# Editing a minibinder against a Pseudomonas LytTR-type protein

The target was an HTH LytTR-type domain-containing protein from an unclassified Pseudomonas.

Target sequence: MILKAYRDARFHYMNAREFAAFKADNKYLVGVTAGGREWLLQEGLTLKAIEALLPDMVRLNRGVLVKRALLTEIIRVRVGSNIAITVVTTVGNYTLARRNCVKTIVEIIEHNLRRKKARIYPLESPE

Starting minibinder: GPITIQRFGLEEDPELVMNVYDVLKKMLDKMNAGEASQEDGDRLIDISDEEFDRVFEEWKARQ

Folding the sequences together gives this model.
């Protein structure tokens, strides 16, 4: 899908696959490329529609989609009785929505296992 | 209250990642089978740091 994208006082036509992340910003979406550059995207786009089009994206919260391959770390932070989960990516750090958190974390880990980057050391203490 | 931070690198901490996966996958399977509620999954995420360490030690003992 070709998107109309605005940056540097000019419009560009870019394939949706060129973006590493999509963020909701008021009534518009912002596309983020791998280098961290941001483009204001055409009106009428929704994260739901992009999620359906791009199966390699993961929905981290109501306002953010990121390519699964760019997730690097999950951080669980406790402050008093509150828990926040932050997902570290190469294009930003984002809160993971508590709704479907178990499912989302499982899917993130399974994707990484399919990329054959996980190591298991069953006879060694992780300490 | 105190701030506690638990981190696991998806590529850098493979043993921790697999332990977390085993626990969460079992919970997800129960939720999909109707044997656990959404609240049970939420409670699992909200466990104390001591309970998280206990889950890891139990996984280690099963190896």
């Amino acid at each position: 899908m070709i998107l109309k994208a605005y940056r540097d006082a000019r419009f560009h036509y870019m394939n949706a696959r060129e973006f590493a992340a999509f963020k909701a910003d008021n009534k518009y979406l912002v596309g983020v490329t791998a280098g961290g550059r941001e483009w204001l995207l055409q009106e009428g786009l929704t994260l739901k529609a992009i999620e359906a089009l791009l199966p390699d994206m993961v929905r981290l919260n109501r306002g953010v989609l990121v390519k699964r391959a760019l997730l690097t770390e999950i951080i669980r932070v406790r402050v008093g009785s509150n828990i926040a989960i932050t997902v570290v990516t190469t294009v930003g750090n984002y809160t993971l929505a508590r709704r479907n958190c178990v499912k989302t974390i499982v899917e993130i880990i399974e994707h990484n296992l399919r990329r054959k980057k996980a190591r298991i050391y069953p006879l060694e203490s992780p300490e | 209250g105190p701030i506690t931070i638990q981190r696991f690198g998806l590529e850098e901490d493979p043993e921790l990642v697999m332990n977390v996966y085993d626990v969460l996958k079992k919970m997800l399977d129960k939720m999909n089978a109707g044997e656990a509620s959404q609240e049970d999954g939420d409670r699992l995420i909200d466990i104390s740091d001591e309970e998280f360490d206990r889950v890891f030690e139990e996984w280690k003992a099963r190896q």

All structures and binding changes here were predicted by computer, not measured in the lab.

## The strand and its neighbors

We began with two edits in the binder's strand, T4V and G9R. T4 paired backbone to backbone with target R78, while G9 only grazed target T72 and E73. Adding these edits was predicted to make binding much tighter, and both were carried into the baseline, our best design so far. V4 kept the pairing, and R9 settled against E73. Valine suits strands and arginine complements an acidic neighbor, so either could have helped.

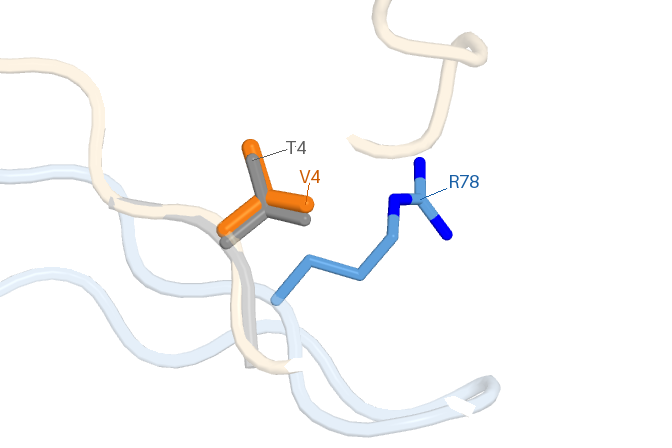
T4V beside target R78, with the old side chain in gray, the new one in orange and target residues in blue. Here and below, any dashes link polar atoms that lie close in one sampled model; the text follows the consensus of the predictions, so the two can differ.

Next came I5V, L10R and M18E. I5 rested on target V77, L10 on target L71 and T72, and M18 on target L113. The predicted outcome was a steep decline. The variant had no reliable placement on the target, perhaps because two greasy contacts had been handed to charged side chains.

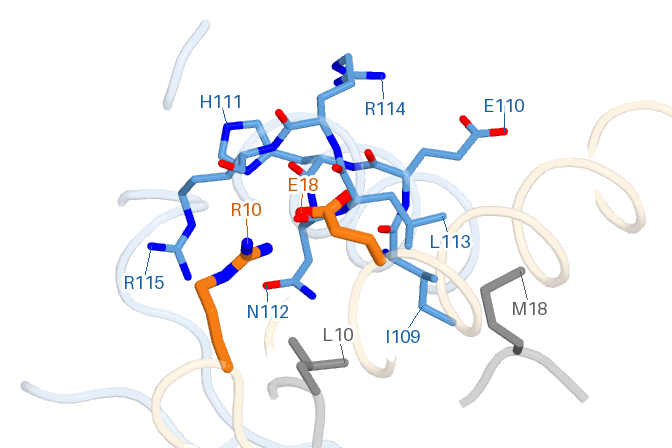
L10R and M18E overlaid on the baseline's pose, near target I109 through R115.

The third step combined V4T, Q6T and M27I. V4 paired with target R78, Q6 bonded to target R76 through backbone and side chain, and M27 brushed target V102. With these in place, the modelled binder underperformed the baseline. Both threonines kept the existing hydrogen bonds, while I27 made no lasting contact. Undoing T4V may have mattered, but the contacts offered no clear explanation.

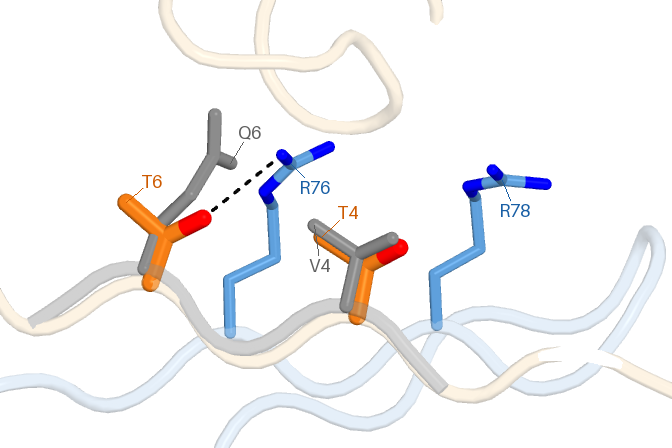
Q6T and V4T opposite target R76 and R78.

Then we tried I3H, Q38R and D46L. I3 lay against target V79, Q38 skimmed target N100, and D46 had a backbone bond to target R78 and a salt bridge to target R98. The modelled interface was far less stable, with no dependable arrangement. Removing an acid and adding an arginine may have been costly near such a positive surface.

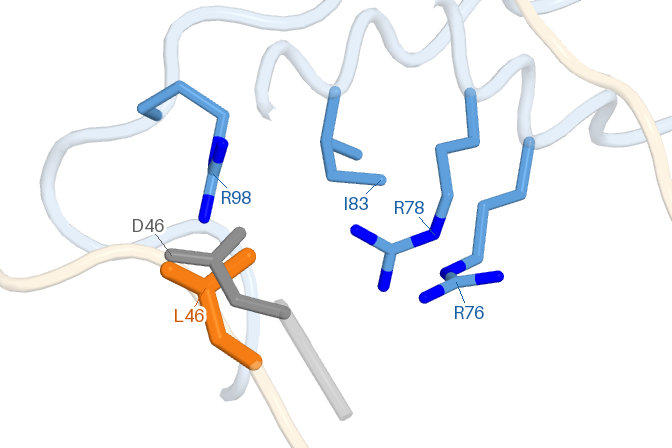
D46L overlaid on the baseline's pose, among target R76, R78, I83 and R98.

The fifth step paired I5V with Q6D, at the residues facing target V77 and R76. This variant was predicted to bind far less avidly than the baseline. D6 formed a salt bridge with R76, but V5 switched to target I75 and binder I3 left target V79. The charge pair may have come at the expense of the strand's fit.

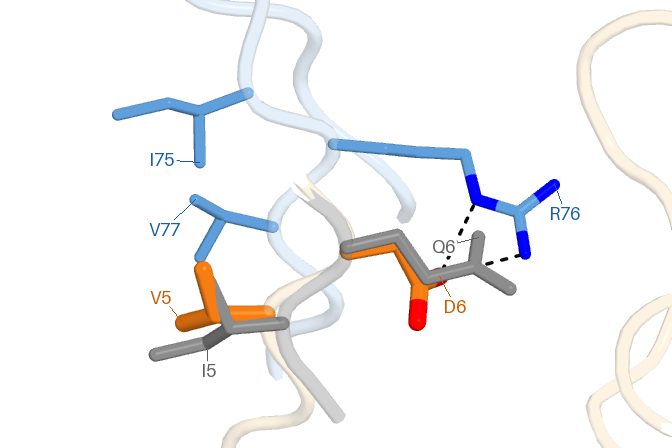
Q6D and I5V alongside target I75, R76 and V77.

## The first helix and the strand beside it

We turned to F8N, V17A and Y21Q. F8 sat on target I74 and V17 on target I109, while Y21 covered target V106, I109 and E110 and hydrogen-bonded to E110. These edits were expected to make binding much weaker, and no trustworthy complex emerged. Each removed nonpolar surface, which probably left the target's hydrophobic face poorly covered.

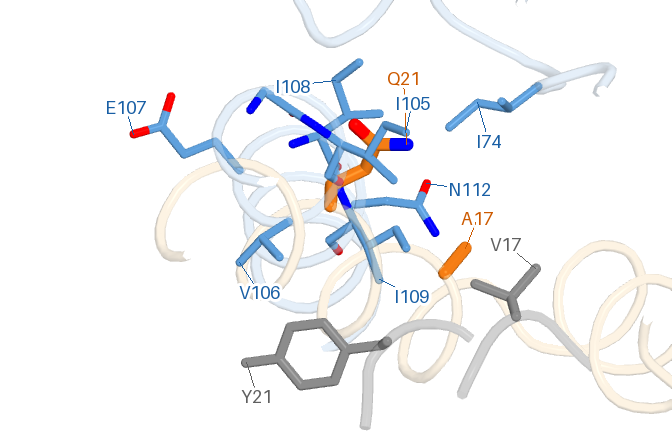
Y21Q and V17A overlaid on the baseline's pose, near target I74, I105, V106 and I109.

The following step brought Q6W, L24T and K25F. Q6 bonded to target R76, L24 touched target V102 and I105, and K25 formed a salt bridge with target E110. The computed outcome was a large decline, without a convincing binding position. Two polar partners had become bulky rings and a leucine had become smaller and more polar, so any of them could have been responsible.

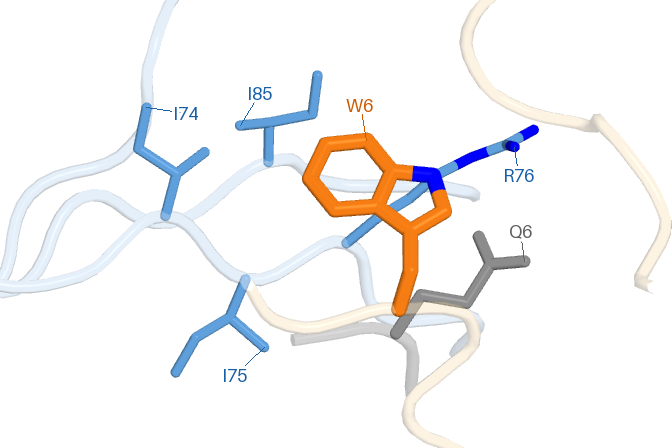
Q6W near target I74, I75, R76 and I85.

## Both helices and the loops

Next were N19P and G41I. N19 had no regular partner on the target, and G41 just reached target V102. The modelled binder roughly matched the baseline, which we kept. P19 stayed clear of the target, and I41 leaned on V102. The strand also slid, so binder I3 replaced V4 in pairing with target R78. Any gain from the added packing may have been offset by that shift or by proline's strain on a helix.

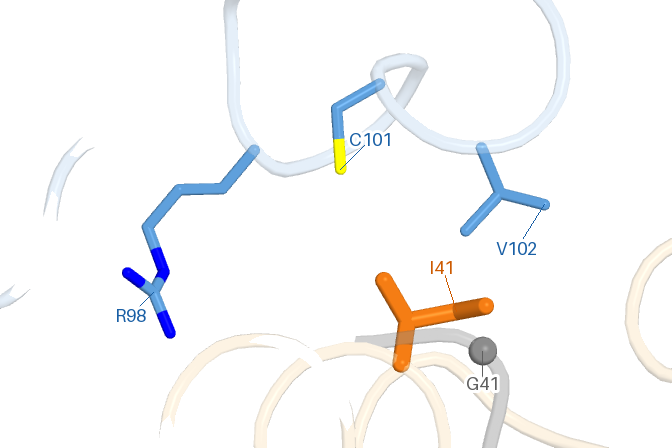
G41I near target R98, C101 and V102.

We then combined P2H with M18R. P2 lightly touched target R78, V79 and G80, and M18 lay on target L113. The predicted interface was less stable. H2 only grazed R78, and R18 made no lasting contact. Like the earlier variant carrying M18E, this suggested that L113 preferred a nonpolar partner, though neither edit was tested alone.

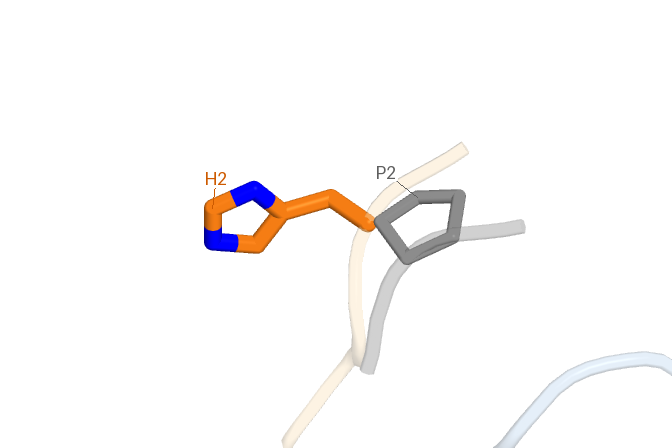
P2H, with no target residue near enough to be drawn.

The tenth step was E11W with I45M. E11 formed a salt bridge with target R119, and I45 nestled against target R98, C101 and V102. The variant was expected to bind much less avidly. W11 lay against target N112 and R115, while M45 kept C101 and reached target I85 but left R98 and V102. Losing the charge pair or the isoleucine's fit could have accounted for it.

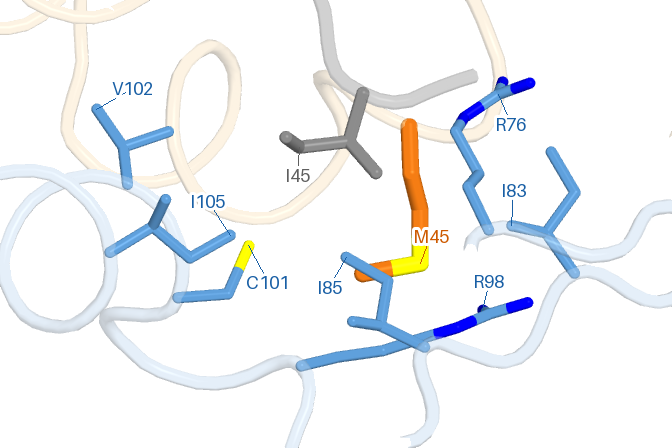
I45M among target R76, I83, I85, R98, C101, V102 and I105.

Then came G1Q, I5V and E50R. Neither G1 nor E50 engaged the target consistently, and I5 rested on target V77. Adding these edits was predicted to tighten binding, and all three entered the baseline. Q1 lay on target V79 and hydrogen-bonded to the backbone of target G80. V5 kept V77, and R50 found no partner. Elsewhere, binder F8 gained target R76 and binder Y21 gained target L113. Anchoring the chain's tip was a plausible cause, though not an isolated one.

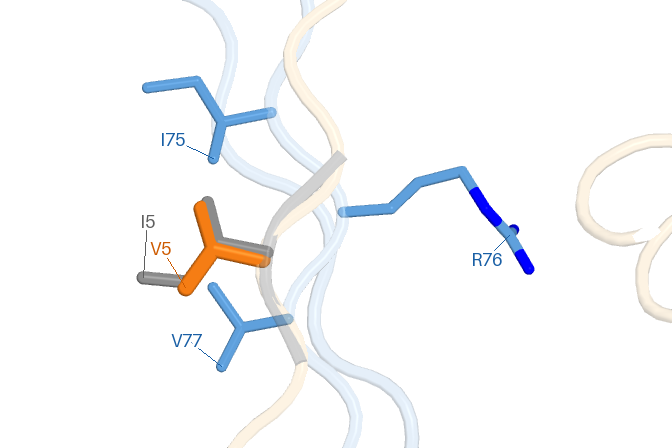
I5V alongside target I75, R76 and V77.

## Around the target's R76

From there we tried Q6D, E11Q and A36N. Q6 bonded to target R76, E11 engaged target N112 and R119, and A36 had no steady partner. The predicted outcome was a decline. D6 kept only the backbone pairing, Q11 merely brushed the target, and N36 stayed uninvolved. Lost polar bonds at positions 6 and 11 were a likely reason.

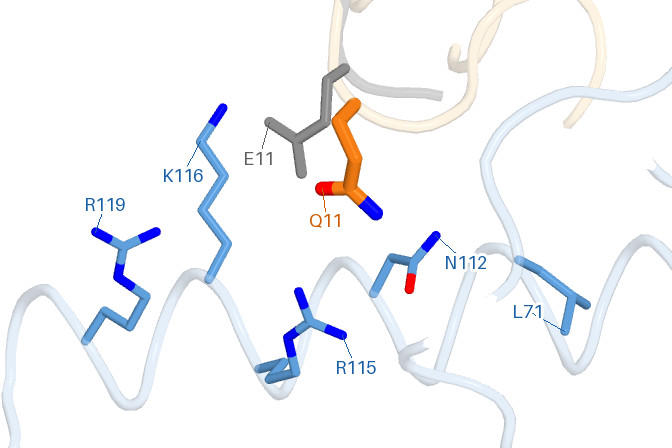
E11Q near target L71, N112, R115, K116 and R119.

The next step joined Q6D, facing target R76, to D22N and R54K, at positions without regular target contacts. The modelled binder fell far short of the baseline. N22 and K54 remained uninvolved. D6 made a salt bridge with R76, yet binder F8 lost R76 and binder Y21 lost target L113, hinting at a less snug fit.

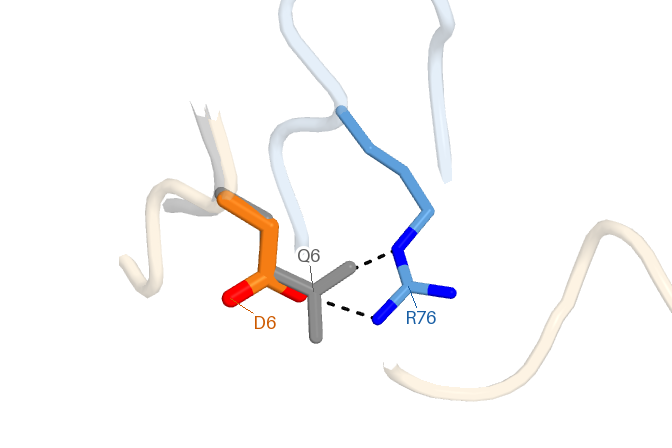
Q6D opposite target R76.

We also tried Q6D with Q38S and D40E. Of the old residues, only Q6 held the target, at R76. The computed interface was less stable. S38 and E40 found no partners, D6 retained just its backbone bond, and binder F8 again left R76. Position 6 seemed the likeliest cause.

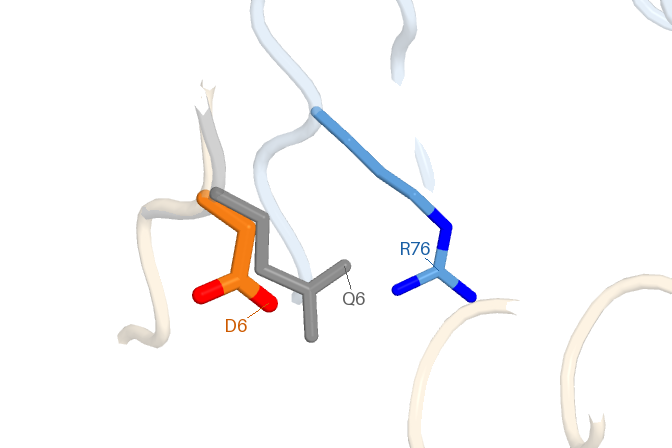
Q6D beside target R76.

Another step used only Q6D and D22N, changing the partner of target R76 and a helix residue with no lasting contact. This variant was predicted to bind far less avidly. N22 stayed free and D6 formed the salt bridge, but the strand slipped, with binder I3 pairing with target R78 and binder V5 with R76. Aspartate is a poor strand former, which may have outweighed its favorable charge.

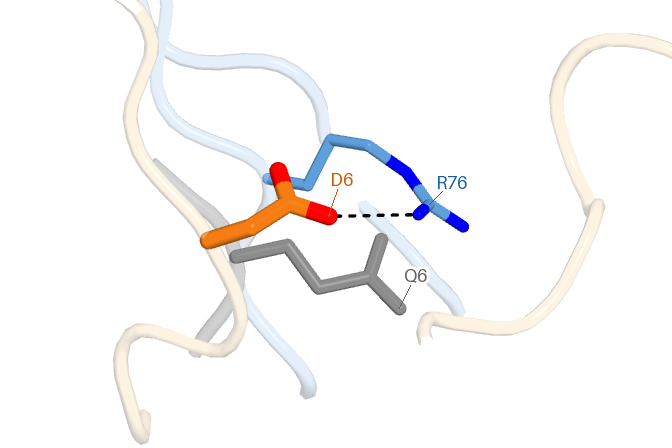
Q6D and its neighbor, target R76.

Then Q6D came with V20I and R62K. Q6 bonded to target R76, while V20 and R62 had no consistent target contacts. These edits were expected to weaken binding. I20 and K62 gained no partners, and D6 bridged to R76 as binder F8 let go of it. Q6D was never tested alone, but every variant carrying it had declined, with or without the salt bridge.

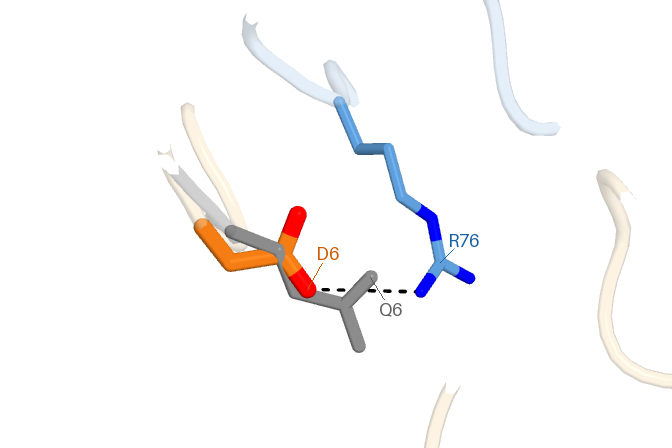
Q6D facing target R76.

## The aromatic contacts

We moved on to F8L, P14G and Y21F. F8 lay on target I74 and R76, P14 grazed target K116, and Y21 spanned target V106, I109, E110 and L113. The predicted outcome was a steep decline, with no reliable docking position. The edits removed a ring, loosened a helix and deleted the hydroxyl available to bond with E110. Nonpolar character alone was apparently not enough, though the three effects could not be separated.

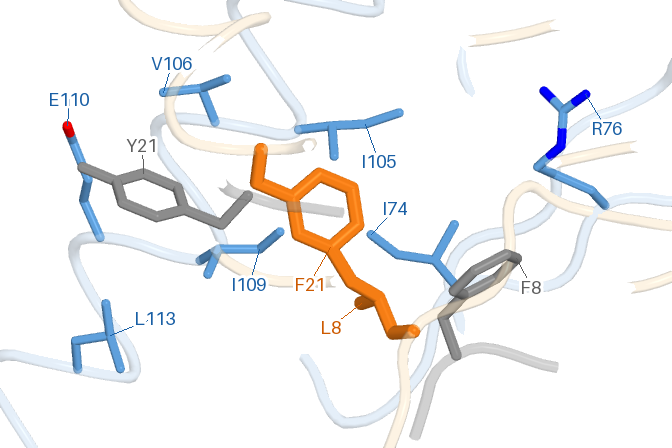
F8L and Y21F overlaid on the baseline's pose, near target I74, R76, I105, V106, I109, E110 and L113.

## What the target wanted

The best design came from the eleventh step and carried G1Q, T4V, I5V, G9R and E50R. It was predicted to bind far better than the start, with a confidently modelled interface.

Final sequence: QPIVVQRFRLEEDPELVMNVYDVLKKMLDKMNAGEASQEDGDRLIDISDREFDRVFEEWKARQ

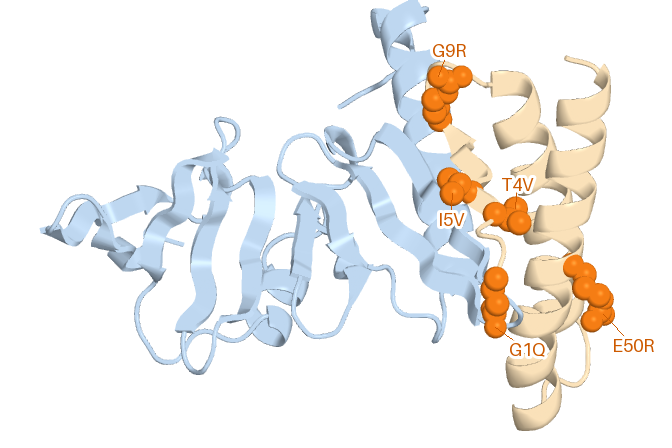
The final complex, with the target in pale blue, the binder in pale orange and the changed side chains as orange spheres.

Since edits always came in groups, the lessons for single positions were inferences. The predictions favored a binder strand paired along target I74 to R78, with valines at 4 and 5, neutral glutamine at 6 facing target R76, and phenylalanine at 8 on target I74. They favored glutamine at 1 by target V79 and G80, and arginines at 7 and 9 by target E73.

Along the target helix from V102 to L113, they favored nonpolar binder residues at 17, 18, 24 and 28, with Y21 and K25 meeting target E110. Binder L10 on target T72 and I45 on target R98 added packing, while binder E11, D49 and D53 supplied acids for target R119, R76, R98 and R78.

They disfavored variants with aspartate at 6, charges at 10 or 18, or replacements for F8, E11 or Y21. A new salt bridge did not ensure better predicted binding, and the favored design kept both its strand pairing and its hydrophobic cover.